# Mutating a nanobody against a bacterial DUF4399 domain-containing protein

Target, a bacterial DUF4399 domain-containing protein: MTILIKTLAAAAAATLFATGSLAQSAREIRGPSPYVAIENEPAPKLIVDDPLPQGLEIGVYWAQYRVENLRIVPVFGKGAVSASPRIGHLHVIVDDLPWWWADASDNNTVDIANFPPGEHKVKIRLVDANHNAFPGQEVTHTFTIPDNVTPQHH

Starting nanobody, numbered sequentially along the chain: QVQLVESGGGMVQPGGSLRLSCAASGFTLSTVQMSWVRRAPGKGPEWVSVIEGETGETSYADSVEGRFTISRDNAKNTLYLQMNSLKPEDTALYYCARLYQDPSGHSKFYWGQGTQVTVSS

Computed backbone of the complex, before any changes:
Amino acid sequence: MTILIKTLAAAAAATLFATGSLAQSAREIRGPSPYVAIENEPAPKLIVDDPLPQGLEIGVYWAQYRVENLRIVPVFGKGAVSASPRIGHLHVIVDDLPWWWADASDNNTVDIANFPPGEHKVKIRLVDANHNAFPGQEVTHTFTIPDNVTPQHH
Amino acid sequence: QVQLVESGGGMVQPGGSLRLSCAASGFTLSTVQMSWVRRAPGKGPEWVSVIEGETGETSYADSVEGRFTISRDNAKNTLYLQMNSLKPEDTALYYCARLYQDPSGHSKFYWGQGTQVTVSS
């Protein structure tokens, strides 16, 4: 089975402003460096909201998510599994198909367009840098796309 | 633009055979993973088979393995599903499908209107 990895360097446009000689430091504004280890790191948690009904009406699964105690970054491999603060990403499985898509974008949304009509399932799973699932950190949505939706190809 | 057009469906008696076709345009079929998905009356979509882009390796749902064969003709940019030993439970609307993630991270299904297969005695 071919594993499709959505390793997207979607450039999160972090706009940094420095104003004058009295500007607060990056540490003061953003907190500690992400490379400073956290001892006894709490277990990671995935929260995914229900998909937007307005999206389902036009064949789009659009679900907002957030993650606690894990940073979503496009860094992979066994050597990164023990990183602290913890890193990882999402796996997205559609309709129980035998493959998954990696989502390391950290865009706060999973969006999948152009679903055909009928009942569908999306499973979102939180995984470590080596693609191993965190127990219990998986959300599944079952939803229906109306029969009047037509394929749109752009 | 991407288009997928399925054909070859029809009515057939149990034990019969059909060959479905999926004509693809707007992309090169052999560079992506393609699948057949079916939707039976009153049920949600069920994947049937998948063929990998570069390797051409195939896999099948347990319910159809040994009876169905996925293949492609790269010169015609067309995907096929050969269905043998058909059973009433194979009655469904059959789609060819591709899930694509664009560079911005958005995913899309590319699928057609489907082709109906009806197996009845």

Every structure and binding outcome here comes from computation, not measurement.

1. Do L99→T and F109→Y reduce the binder's affinity for the target? Result: No, predicted affinity seems steady. In CDR3, T99 keeps leucine's contact with target W101. Y109 retains phenylalanine's packing against target V94, F115 and P116 and adds a hydrogen bond to D95. However, the pose shifts and binder R39 loses its salt bridge to target D147, so gains and losses may cancel. The starting design remains the parent.

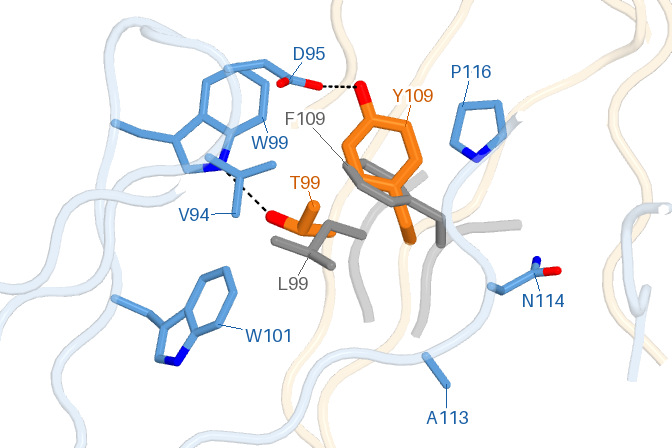
L99→T and F109→Y near target V94, D95, W101 and P116, with old side chains gray, new ones orange and target residues blue. Only one of the repeated predictions is pictured each time, with dashes for its possible hydrogen bonds; the discussion ignores those that don't recur across predictions.

2. What is the effect of H106→R and K108→I on binding? Result: Favourable; predicted binding improves. In CDR3, histidine's hydrogen bond to target D111 gives way to an arginine salt bridge. K108 rested against target A113, whereas I108 only grazes A113 and N114. Charge pairing plausibly helps, but the mutations come together and the pose moves, so neither earns sole credit. Both carry forward.

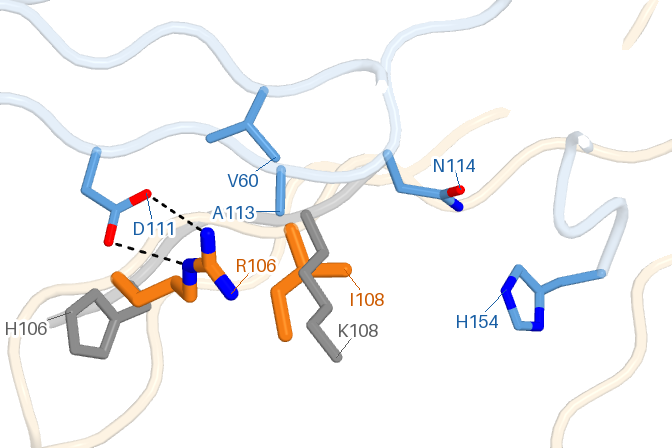
H106→R and K108→I near target D111, A113 and N114.

3. Would the L99→N variant bind better or worse than the parent? Result: Worse, by prediction. Asparagine still touches target W101, but its polar amide probably suits the aromatic ring less well than leucine does. Binder contacts with target H154 also disappear. The parent stays.

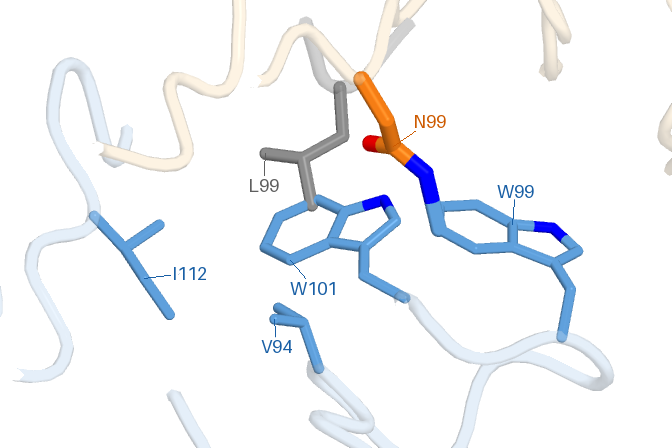
L99→N among target V94, W99, W101 and I112.

4. How would Q33→H, G53→A and I108→K change the interaction? Result: The prediction suggests little change. In CDR1, H33 meets target W99 as glutamine did, while CDR2 position 53 has no stable contact either way. The restored K108 lies against target A113 and N114 and hydrogen-bonds to the Q152 backbone, but other contacts with target H153 and H154 are lost. None of these mutations is kept.

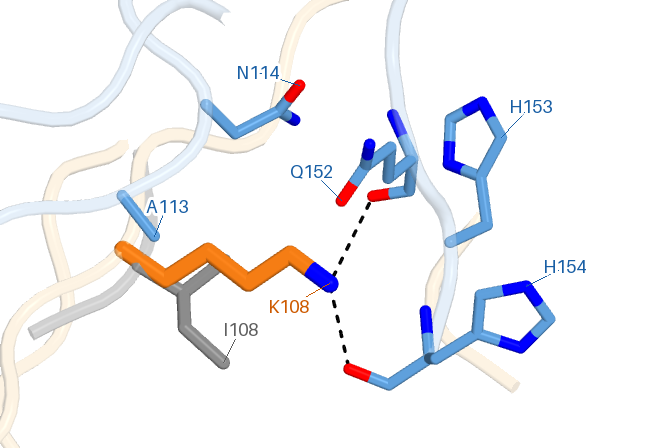
I108→K near target A113, N114 and Q152.

5. How do Q33→H, E54→Y and F109→P alter recognition of the target? Result: Predicted recognition worsens sharply. No reliable complex emerges, so the new contacts are unknown. In the parent, Q33 touches target W99, E54 has no stable contact, and the F109 backbone hydrogen-bonds to target A113 and N114. Proline lacks both an aromatic ring and a backbone NH, making it the likeliest cause, though it is not tested alone. The parent stays.

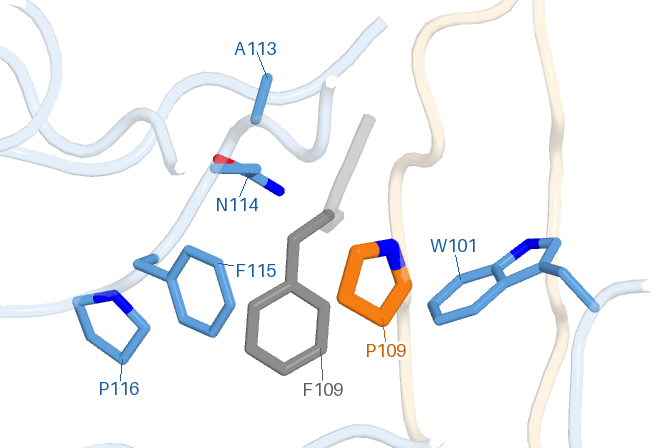
F109→P near target A113, N114, F115 and P116.

6. Does L99→I reduce affinity for the target? Result: No, modelled affinity holds about level. Isoleucine lies against target W101 just as leucine does, and their similar size and hydrophobicity probably make them interchangeable here. The parent keeps L99.

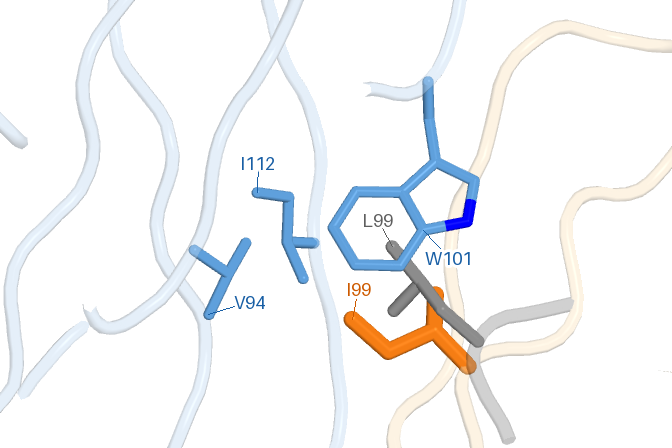
L99→I beside target V94, W101 and I112.

7. What effect does S59→H have on binding? Result: Unfavourable; computed binding suffers. This CDR2 serine only brushes target P98, while histidine settles against it. Elsewhere, binder Q113 loses contact with target H153. These changes do not clearly explain the decline, and S59 stays.

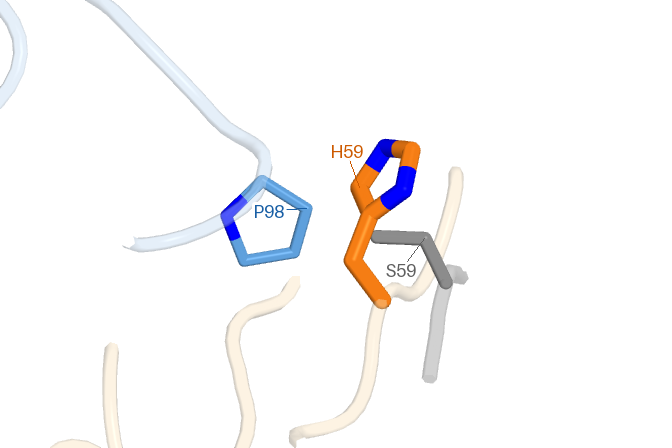
S59→H beside target P98.

8. Would the S107→N variant bind better or worse than the parent? Result: Neither; it is predicted to bind about the same. This CDR3 position keeps its backbone hydrogen bonds to target D111 and A113 and its contact with I112. Asparagine adds a hydrogen bond to the D111 backbone without evident benefit, perhaps because it merely replaces one to water. The parent stays.

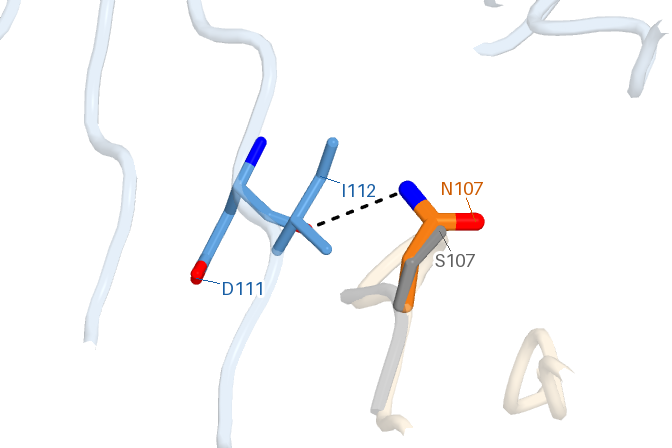
S107→N beside target D111 and I112.

9. How would G53→A, T55→S and S107→I change the interaction? Result: They are predicted to strengthen it. CDR2 positions 53 and 55 make no lasting target contact before or after. I107 preserves serine's backbone hydrogen bonds and extends its packing from target I112 to V92 and W101. Filling this hydrophobic patch is the likeliest explanation, although the mutation is not isolated. All three enter the new parent.

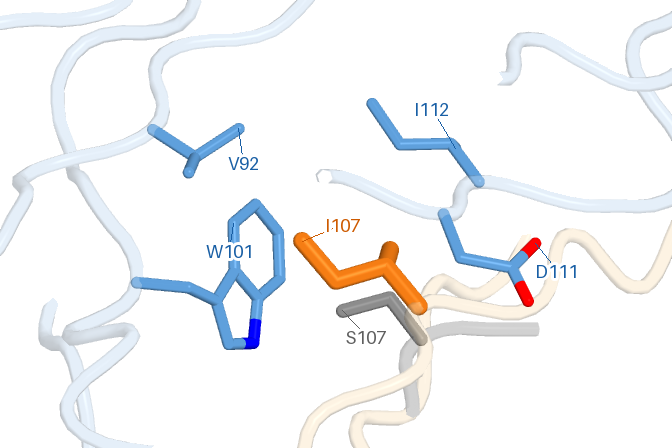
S107→I among target V92, W101, D111 and I112, with the old binder overlaid on the new pose.

10. How does L99→K alter recognition of the target? Result: Modelled recognition worsens. Leucine touches target V94 and W101 in this parent. Lysine keeps W101 but trades V94 for W99, and binder F109 loses contact with target P116. A charge probably sits poorly among these nonpolar side chains, so the outcome echoes L99→N. L99 stays.

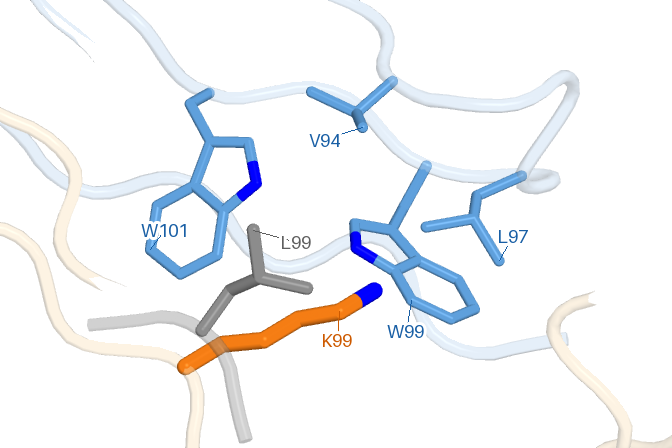
L99→K among target V94, L97, W99 and W101.

11. Does G105→Q reduce affinity for the target? Result: No, computed affinity seems unchanged. The CDR3 glycine scarcely reaches target D103 and D111. Glutamine lies along target D103, A104 and S105 and hydrogen-bonds to the A104 backbone. The cost of ordering a flexible side chain may offset these contacts. The parent keeps G105.

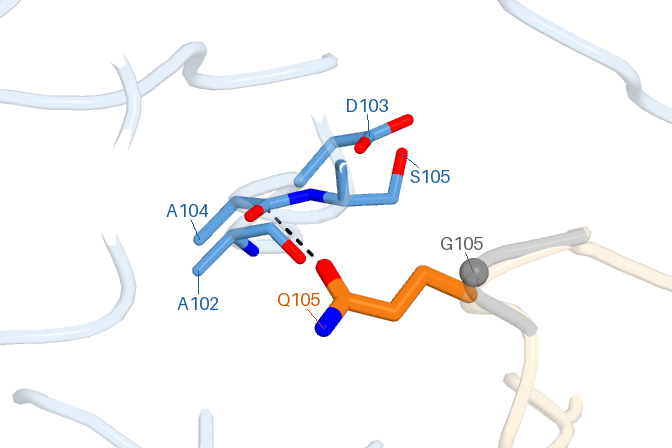
G105→Q near target A102, D103, A104 and S105.

12. What is the effect of Q33→Y and I107→V on binding? Result: Strongly unfavourable; predicted binding suffers greatly. Y33 still touches target W99. V107 keeps the backbone hydrogen bonds and contact with target I112, but no longer reaches V92 or W101. Lost hydrophobic packing, the bulk of tyrosine, or both may be responsible. Neither mutation is kept.

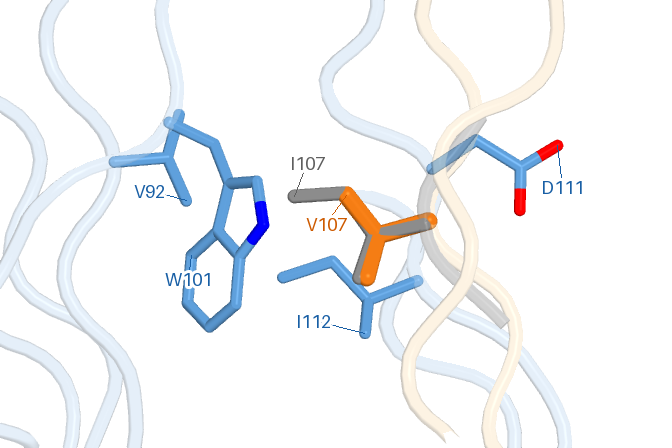
I107→V among target V92, W101, D111 and I112.

13. Would the variant with E52→F and R106→K bind better or worse than the parent? Result: Neither; expected binding is about the same. In CDR2, E52 has no stable contact in this parent, whereas F52 reaches target W99. K106 still touches target D111 but loses the salt bridge. Either the changes offset each other or neither matters much. The parent stays.

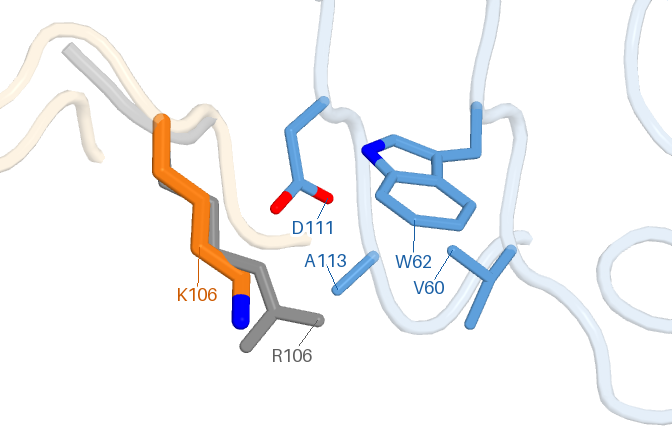
R106→K near target V60, W62, D111 and A113.

14. How would E52→M and I107→W change the interaction? Result: They are predicted to weaken it greatly. Position 52 has no lasting contact either way. W107 retains the backbone hydrogen bonds, touches target W101 and I112 and hydrogen-bonds to D103, but loses V92. Binder Q101 also separates from target W101 and A102. Tryptophan may be too bulky for this patch, though M52 could contribute. Neither carries forward.

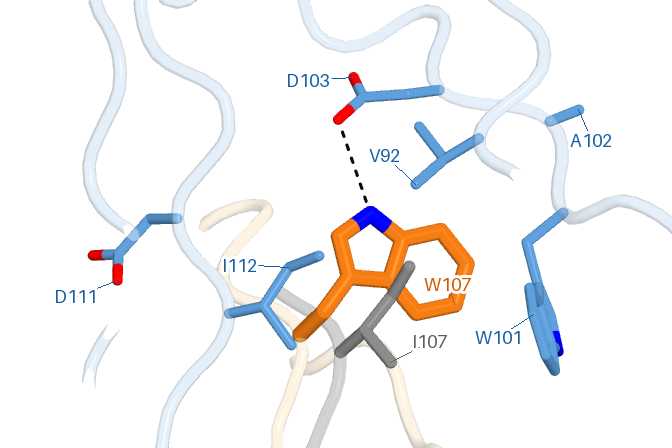
I107→W among target V92, W101, D103 and I112.

15. How does Q33→N alter recognition of the target? Result: Predicted recognition improves. The shorter amide still rests against target W99. Binder V2 gains a backbone hydrogen bond to target H154, while binder L99 loses target V94. Asparagine may fit more comfortably, but the contacts offer no clear explanation. The mutation is kept.

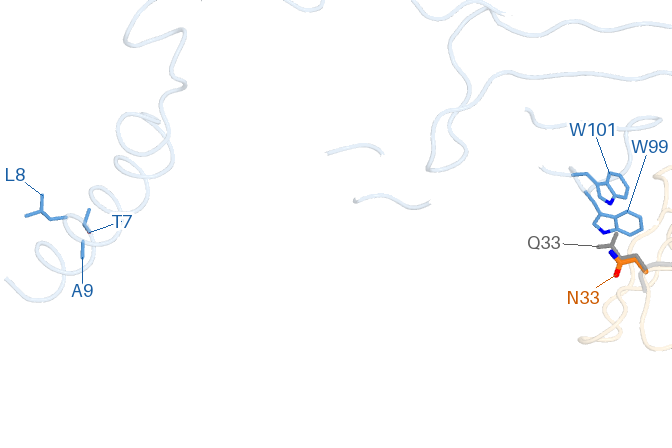
Q33→N near target W99 and W101.

The best design comes from trial 15 and is predicted to bind far better than the start, with a confidently modelled interface. It carries Q33→N, G53→A, T55→S, H106→R, S107→I and K108→I.

Final sequence: QVQLVESGGGMVQPGGSLRLSCAASGFTLSTVNMSWVRRAPGKGPEWVSVIEAESGETSYADSVEGRFTISRDNAKNTLYLQMNSLKPEDTALYYCARLYQDPSGRIIFYWGQGTQVTVSS

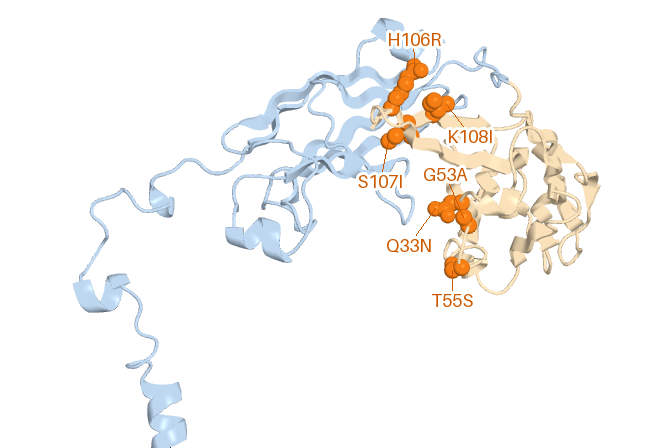
The whole final complex, with the target pale blue, the binder pale orange and side chains that differ from the start as orange spheres.

The predictions favour a CDR3 whose backbone at 107 and 109 pairs with target D111 and A113. They favour isoleucine at 107 to reach target V92, W101 and I112, an aromatic ring at 109, and leucine or isoleucine at 99, where threonine also appears tolerated alongside Y109. Arginine at 106 complements target D111, though its salt bridge may be dispensable, and asparagine is preferred to glutamine at 33, beside target W99. Binder framework residues R39, W47 and W111 extend the interface but are untested.

The predictions disfavour asparagine or lysine at 99 and histidine at 59. Proline at 109, valine or tryptophan at 107, and tyrosine at 33 are suspect, though each appears only with other mutations. Extra hydrogen bonds from 105 or 107 bring no predicted gain, suggesting that well-fitted hydrophobic packing matters more on this surface.